# A nanobody against 3-deoxy-manno-octulosonate-8-phosphatase

The nanobody covered a patch of helices and connecting loops on bacterial 3-deoxy-manno-octulosonate-8-phosphatase, where exposed backbone lay among lysines, glutamates and hydrophobic side chains. All structures and binding outcomes here were computed, and none was tested by experiment.

Target sequence: MKTNSKNNQKHSLVLKNIQLIVYDFDGVMTDNKVIVREDGLESVVVNRSDGLAIEMIKSKGIKQIILSKEKNRVVEMRAKKLGISVIKGINNKKETLISYCKEENIQLNGVVYIGNDINDLEAMKMVGYPICPLDAYEEVREISKIILDVPGGNGVVRDFLKYIKIDCNQGDT

Starting nanobody: QVQLQESGGGLVQPGGSLRLSCAASGSVSSIFRMGWYRQPPGKQREWVATIWSDGDIRYADSVKGRFAISRDNAKNTVYLQMNDLKPEDTAVYYCNAIDGTSGSWGQGTQVTVSS

Backbone model:
Amino acid sequence: MKTNSKNNQKHSLVLKNIQLIVYDFDGVMTDNKVIVREDGLESVVVNRSDGLAIEMIKSKGIKQIILSKEKNRVVEMRAKKLGISVIKGINNKKETLISYCKEENIQLNGVVYIGNDINDLEAMKMVGYPICPLDAYEEVREISKIILDVPGGNGVVRDFLKYIKIDCNQGDT
Amino acid sequence: QVQLQESGGGLVQPGGSLRLSCAASGSVSSIFRMGWYRQPPGKQREWVATIWSDGDIRYADSVKGRFAISRDNAKNTVYLQMNDLKPEDTAVYYCNAIDGTSGSWGQGTQVTVSS
Repeated sequence: MKTNSKNNQKHSLVLKNIQLIVYDFDGVMTDNKVIVREDGLESVVVNRSDGLAIEMIKSKGIKQIILSKEKNRVVEMRAKKLGISVIKGINNKKETLISYCKEENIQLNGVVYIGNDINDLEAMKMVGYPICPLDAYEEVREISKIILDVPGGNGVVRDFLKYIKIDCNQGDT
Repeated sequence: QVQLQESGGGLVQPGGSLRLSCAASGSVSSIFRMGWYRQPPGKQREWVATIWSDGDIRYADSVKGRFAISRDNAKNTVYLQMNDLKPEDTAVYYCNAIDGTSGSWGQGTQVTVSS
């Protein structure tokens, strides 16, 4: 079986009416690996290109948050650097997402959720645009509307940007 | 407010076919996803198939190639054509519709596959 990727280069698919983009942190913005120190402190690796992508999405007025089960400061510090909100240390991502959207008057059909693992499944089933990295867990890939071309930690937000229309008249290609 | 009414369940022999229907009424213009779930005896509800308002479709691996979901927009009805039915397909089948803030569920329809 062969595919002609040249014919599928510049996809015209653009997601419409996005009100919120929700990112899982581990396995999406990271490669899901952790450096664990003897003192119990943890470090992760994130991708620099996601920062530019998040800024470009922010310039279009689209709200972005990180939704994480992790309690440590790593996800908070990354969210601060990116200039977006984080909800961390949560037990149930679906319940948290629904409550957040209700409080912020956001319709679930306008939500993009980029997740990778089993704890994302129930939330992803409730949104307009369930999306996952290339290496997401099989069940997550099955229900995802879009499977991105890169694995977690390898520029997932940057890759997602191709589904968001960039301001035209800015000269950006 | 969206209301859902399933129909089409019943008893069928292995290898047989059934077509389930789910008619939506009420605030149907806000629906952006519809789908089918099932609850086998003694098990938790599991996902079967989803159809988005733009026509995209996803299936659970266990039903790919045997089940087909479709939508009739004029009737606000979603169908699940189930072919080559197996005993493990025995379940209560639920229709689900997702709108702007929450989801709605039907009452369920029993499908029993038994020789």

Numbering is sequential along each chain and follows no antibody scheme. At the start, the binder's CDR1 loop lay against target Leu108, Asn109 and the stretch from Met124 to Gly128. CDR2 gathered around target Lys145, CDR3 reached target Leu108 and Met126, and the framework met target Lys125, Glu142 and Ile143.

## CDR3 beside target Leu108 and Met126

The first design changed binder Ser102 to Gly, and my reading of the prediction was that it greatly strengthened binding. Both residues only grazed target Leu108 and Met126, so the contacts did not explain the gain. Glycine may have allowed a backbone turn that serine disfavored. This design became the current lead.

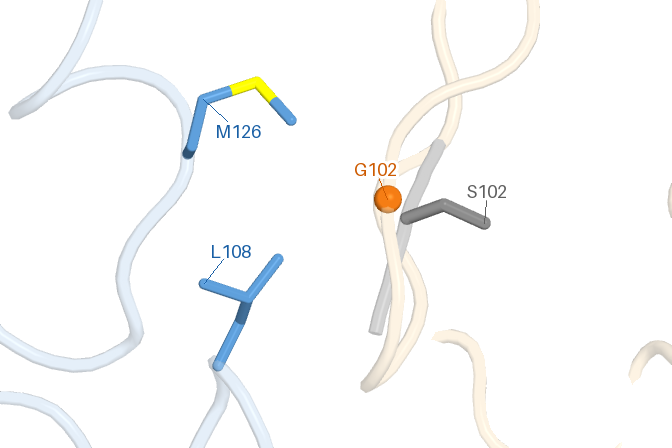
Binder Ser102 to Gly near target Leu108 and Met126, with the old side chain in gray, the new residue in orange and the target in blue. These views use one predicted model apiece and draw its polar contacts as dashes; a bond that most other predictions lack is treated as absent in the text.

## CDR1, CDR2 and the target's exposed backbone

With Arg33 to Lys in CDR1 and Arg58 to Asn in CDR2, the binder was predicted to rank above the current lead. Lys33 kept hydrogen bonds to the backbone of target Lys125 and Val127 but let go of Met124. Asn58 bonded to the backbone of target Glu142 and Ser144, whereas arginine had reached Ser144 and Lys145. It also removed a positive charge near target Lys6, which may have eased repulsion. Neither mutation was tested alone, and both were carried forward.

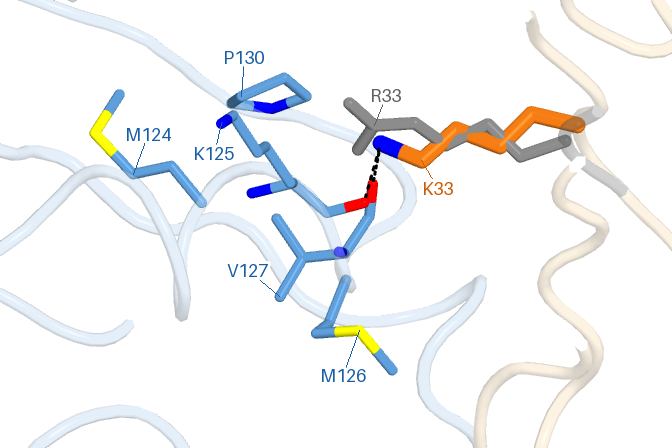
Binder Arg33 to Lys beside target Met124, Lys125 and Val127.

Upon mutation of Lys33 to Pro and of CDR3's Ile98 to His, the complex was predicted to form far less readily. No reliable arrangement emerged, leaving the new contacts unknown. Proline lacks the amine that had bonded to the target backbone, and histidine is a more polar partner for target Met126, so either could have hurt.

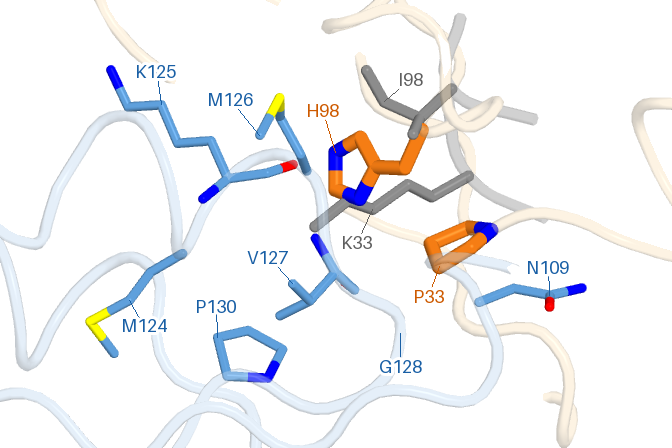
Binder Lys33 to Pro and Ile98 to His, with target Lys125, Met126 and Val127.

My guess from the model was that Phe32 to His in CDR1, together with Ile98 to Phe, greatly weakened binding. Phe32 had rested against target Leu108, Asn109, Val127 and Gly128. Histidine gained target Tyr129 and a hydrogen bond to the Gly128 backbone, but left the hydrophobic Leu108 and Val127. Phe98 stayed on target Met126. Elsewhere, binder Trp52 lost its bond to target Gly128, and contacts with target Glu142 thinned. A new salt bridge from binder Asp56 to target Lys10 apparently did not compensate.

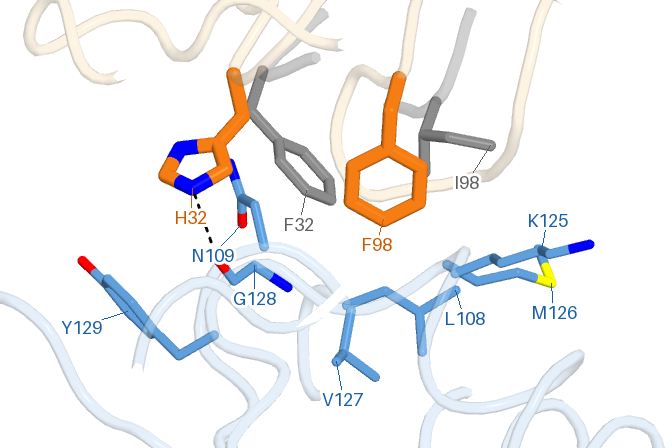
Binder Phe32 to His and Ile98 to Phe, with target Leu108, Met126, Gly128 and Tyr129.

With Phe32 to Val and CDR2's Asp54 to Ser, the binder was expected to rank far below the current lead. It could not be placed on the target with confidence. Valine offers much less surface than phenylalanine, and serine cannot keep aspartate's salt bridge to target Lys145, so both were plausible causes.

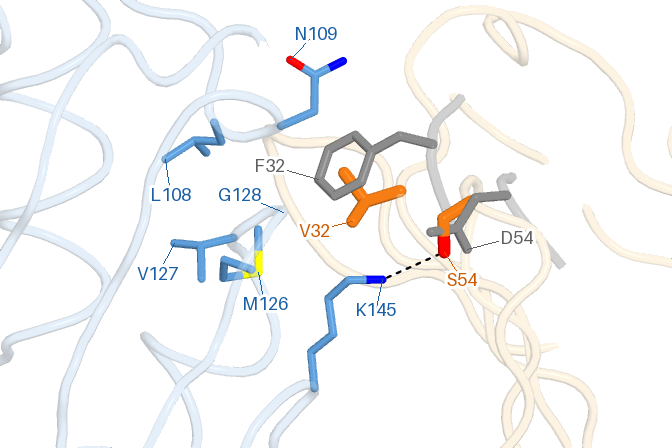
Binder Phe32 to Val and Asp54 to Ser, with target Leu108, Val127 and Lys145.

## Target Lys94, Met126 and the amino terminus

After mutation of Ile57 to His in CDR2 and Gly103 to Glu in CDR3, the modeled complex formed more readily. Gly103 had scarcely reached target Met126, whereas glutamate lay against it and formed a salt bridge with target Lys94. His57 brushed target Lys2, where isoleucine had made no lasting contact. The glutamate seemed the likelier contributor, though its effect was not isolated. Both mutations joined the current lead.

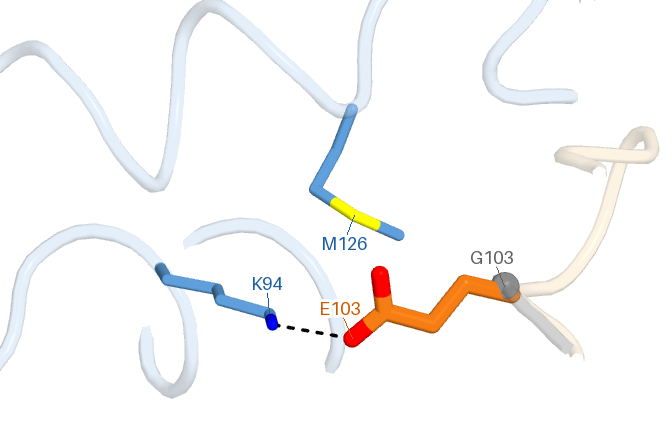
Binder Gly103 to Glu beside target Lys94 and Met126.

I took the prediction for His57 to Val with Glu103 to Met to mean much weaker binding. Methionine kept the contact with target Met126 but had no charge to pair with Lys94. Val57 traded a faint contact with target Lys2 for one with Lys6. The salt bridge was the clearest loss, but the valine may have shared the blame.

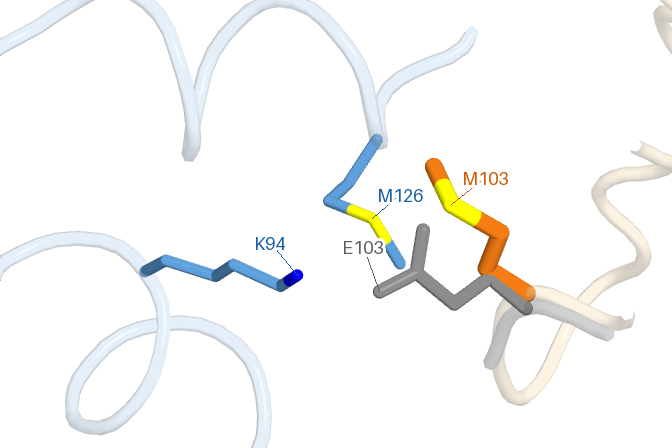
Binder Glu103 to Met beside target Lys94 and Met126.

With Ile98 to Phe alone, the binder's predicted rank fell below the current lead. The ring kept isoleucine's contact with target Met126 and added Lys125, so no lost contact explained the decline. A compact, branched side chain may simply have fitted better.

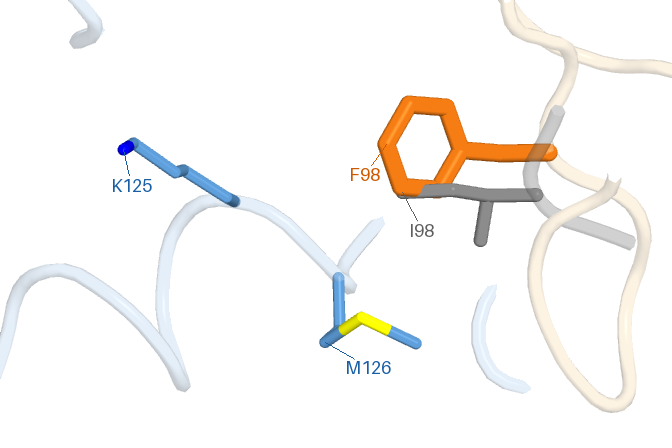
Binder Ile98 to Phe against target Lys125 and Met126.

## CDR1 and CDR3 around the target's loops

Upon mutation of Phe32 to Asn and CDR3's Thr101 to Asn, the computed complex formed less readily. Asn32 exchanged the ring's broad contact for a hydrogen bond to the backbone of target Asn109, which binder Ser30 now also engaged. Asn101 stayed marginal, near target Leu108, and binder Asp61 no longer rested against target Glu142. The polar contacts seemed a poor trade for buried hydrophobic surface.

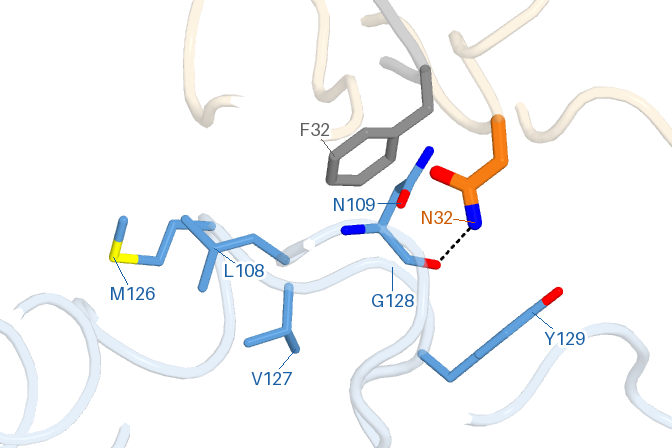
Binder Phe32 to Asn among target Leu108, Asn109, Val127 and Gly128.

My guess from the computation was that Lys33 to Ser with Glu103 to Thr weakened binding sharply. The model gave no dependable placement. Both replacements were short and neutral, and probably could not reach the backbone of target Lys125 and Val127 or the charge of target Lys94.

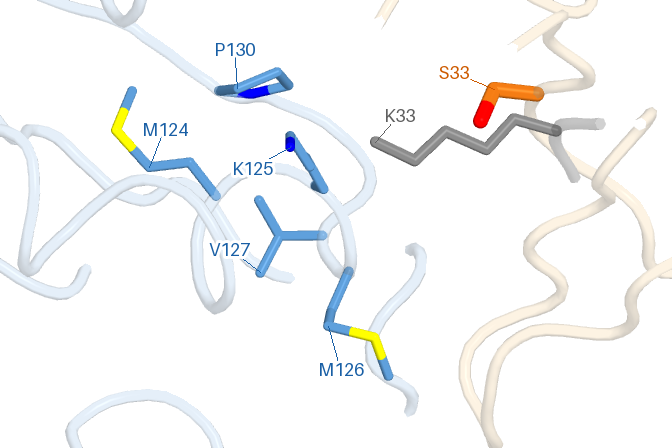
Binder Lys33 to Ser, with target Lys125 and Val127.

With Asp99 to Glu in CDR3, the binder was predicted to rank alongside the current lead. Either acid only skimmed target Leu108, so the extra length apparently mattered little. Asp99 was retained.

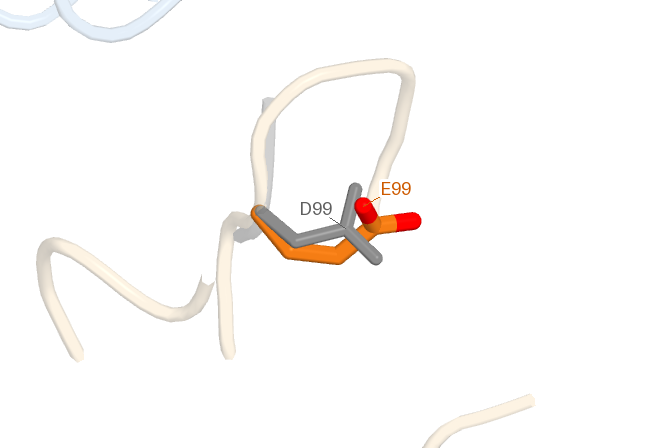
Binder Asp99 to Glu, with no target residue close enough to be drawn.

Following Thr101 to Arg and Glu103 to Gln, the modeled complex formed about as readily, and the current lead stood. Arg101, like threonine, made only glancing contact with target Gln107 and Leu108. Gln103 stayed against target Met126 without the salt bridge to Lys94. Either glutamine's similar shape and polarity sufficed, or the arginine offset a loss.

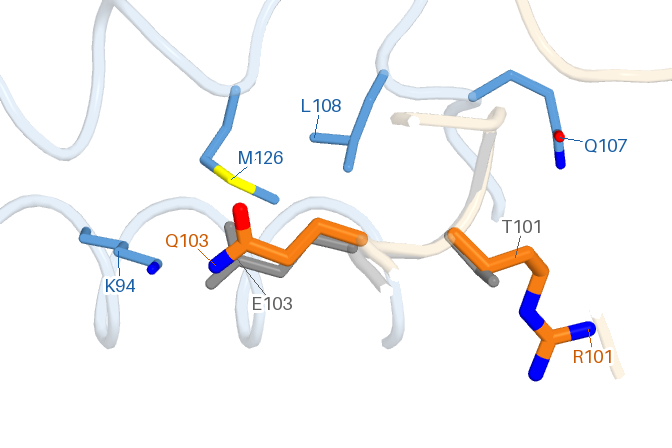
Binder Thr101 to Arg and Glu103 to Gln, with target Lys94, Gln107, Leu108 and Met126.

For Phe32 to Leu with Glu103 to Leu, I read the prediction as weaker binding. Leu32 touched target Asn109, Gly128 and Tyr129 but left Leu108 and Val127. Leu103 kept target Met126 and lost Lys94. Binder Ile98 picked up target Asn109 and Val127, seemingly too little to restore what the ring and the acid had supplied.

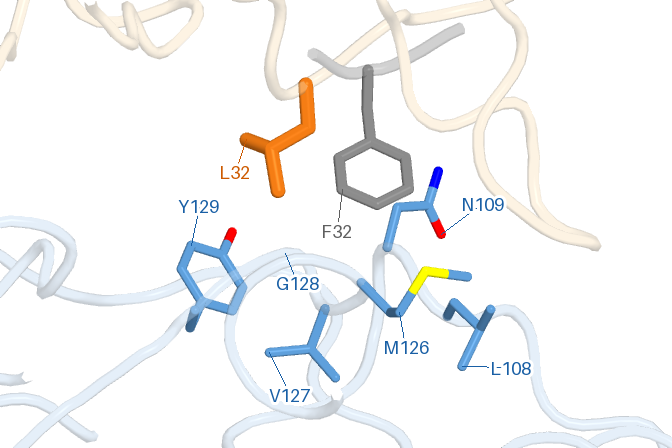
Binder Phe32 to Leu among target Leu108, Asn109, Val127 and Tyr129.

## CDR2 and the neighboring binder loops

With His57 to Phe and Glu103 to Trp, the binder's computed rank was far below the current lead. Phe57 found no stable partner. Trp103 spread across target Lys125 and Met126 but gave up the Lys94 salt bridge, and binder Asn58 lost its bond to the backbone of target Glu142. The added bulk may have disturbed the fit.

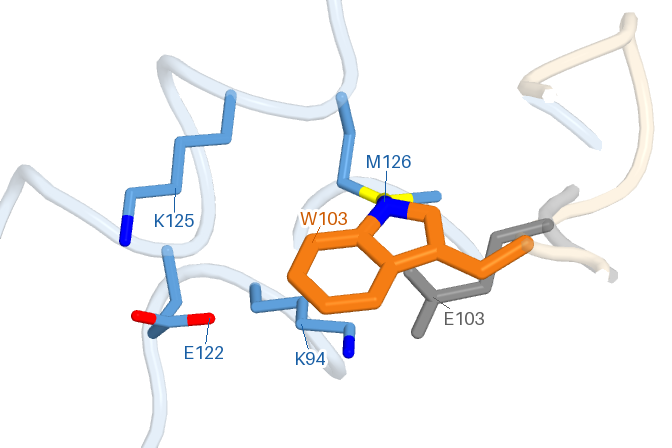
Binder Glu103 to Trp near target Lys94, Glu122, Lys125 and Met126.

Upon mutation of Lys33 to Gly and His57 to Trp, the complex was expected to form far less readily. Glycine lost the bonds to the backbone of target Lys125 and Val127, and binder Trp52 came away from target Gly128, Pro130 and Lys145. Trp57 settled against target Thr3 and binder Lys64 paired with target Glu142, but these gains apparently could not replace the central contacts.

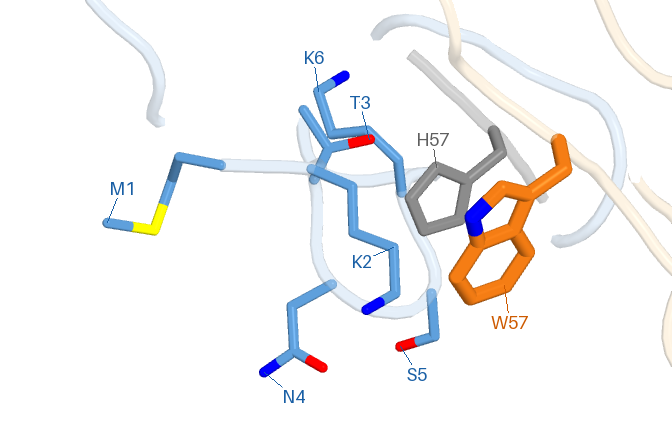
Binder His57 to Trp beside target Met1 through Lys6.

My guess from the model was that Phe32 to Leu, with Asn58 returned to Arg, greatly weakened binding. Leucine again missed target Leu108 and Val127, while arginine bonded to the backbone of target Ser144 and Lys145 and released Glu142. The binder shifted, bringing its Ser30 and Ile98 to target Asn109 and breaking the backbone hydrogen bond between its Gly100 and target Leu108. That shift may have contributed to the large drop.

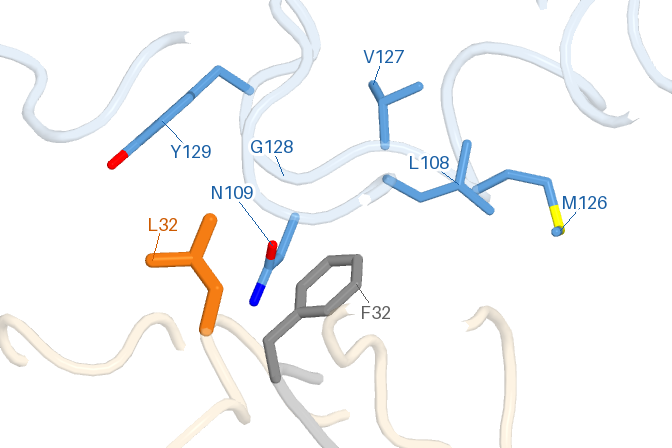
Binder Phe32 to Leu near target Leu108, Asn109, Gly128 and Tyr129.

With Phe32 to Ile and Glu103 to Asn, the binder was predicted to rank far below the current lead. Ile32 gained target Tyr129 at the expense of Leu108 and Val127, and Asn103 kept target Met126 without reaching Lys94. Binder Ser30 and Ile98 again met target Asn109 while binder Gly100 lost its bond to target Leu108, suggesting that the phenylalanine had also helped to seat CDR3.

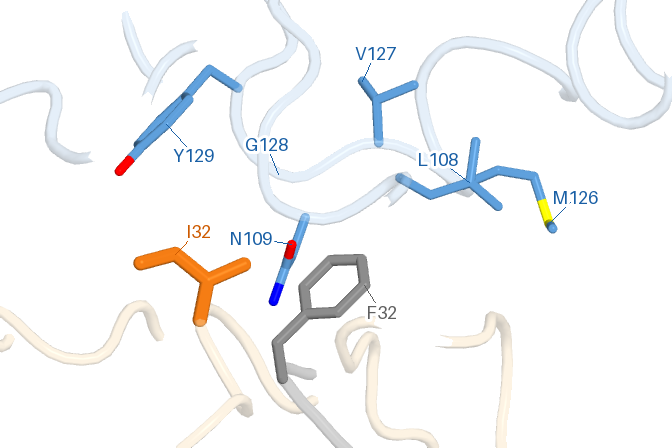
Binder Phe32 to Ile among target Leu108, Asn109, Val127 and Tyr129.

## The whole interface

The best design carried Arg33 to Lys, Ile57 to His, Arg58 to Asn, Ser102 to Gly and Gly103 to Glu. It was predicted to rank far above the start, with a confidently modeled interface.

Final nanobody: QVQLQESGGGLVQPGGSLRLSCAASGSVSSIFKMGWYRQPPGKQREWVATIWSDGDHNYADSVKGRFAISRDNAKNTVYLQMNDLKPEDTAVYYCNAIDGTGESWGQGTQVTVSS

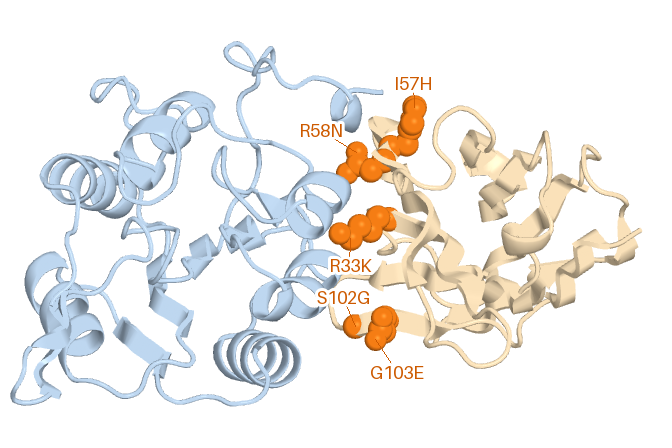
The final complex, with the target in pale blue, the binder in pale orange and side chains that differ from the start as orange spheres.

The predictions favored a binder with phenylalanine at 32, spanning target Leu108 and Val127, and isoleucine at 98 against target Met126. Hydrogen bonds to the target's backbone came from binder Lys33, Trp52, Asn58 and Gly100. Binder Asp54 and Asp56 paired with target Lys145, while framework Tyr37 and Trp47, never varied, covered target Lys125.

In CDR3, the models favored glycine at 102, the only improvement isolated by a single mutation, and a long polar side chain at 103. Glutamate there reached both target Lys94 and Met126, and glutamine did about as well alongside binder Arg101. Position 99 accepted either acid.

The predictions argued against phenylalanine at 98. On the weaker evidence of paired mutations, they also disfavored replacing Phe32, shortening Lys33, exchanging His57 for a hydrophobic residue, and making 103 short or hydrophobic.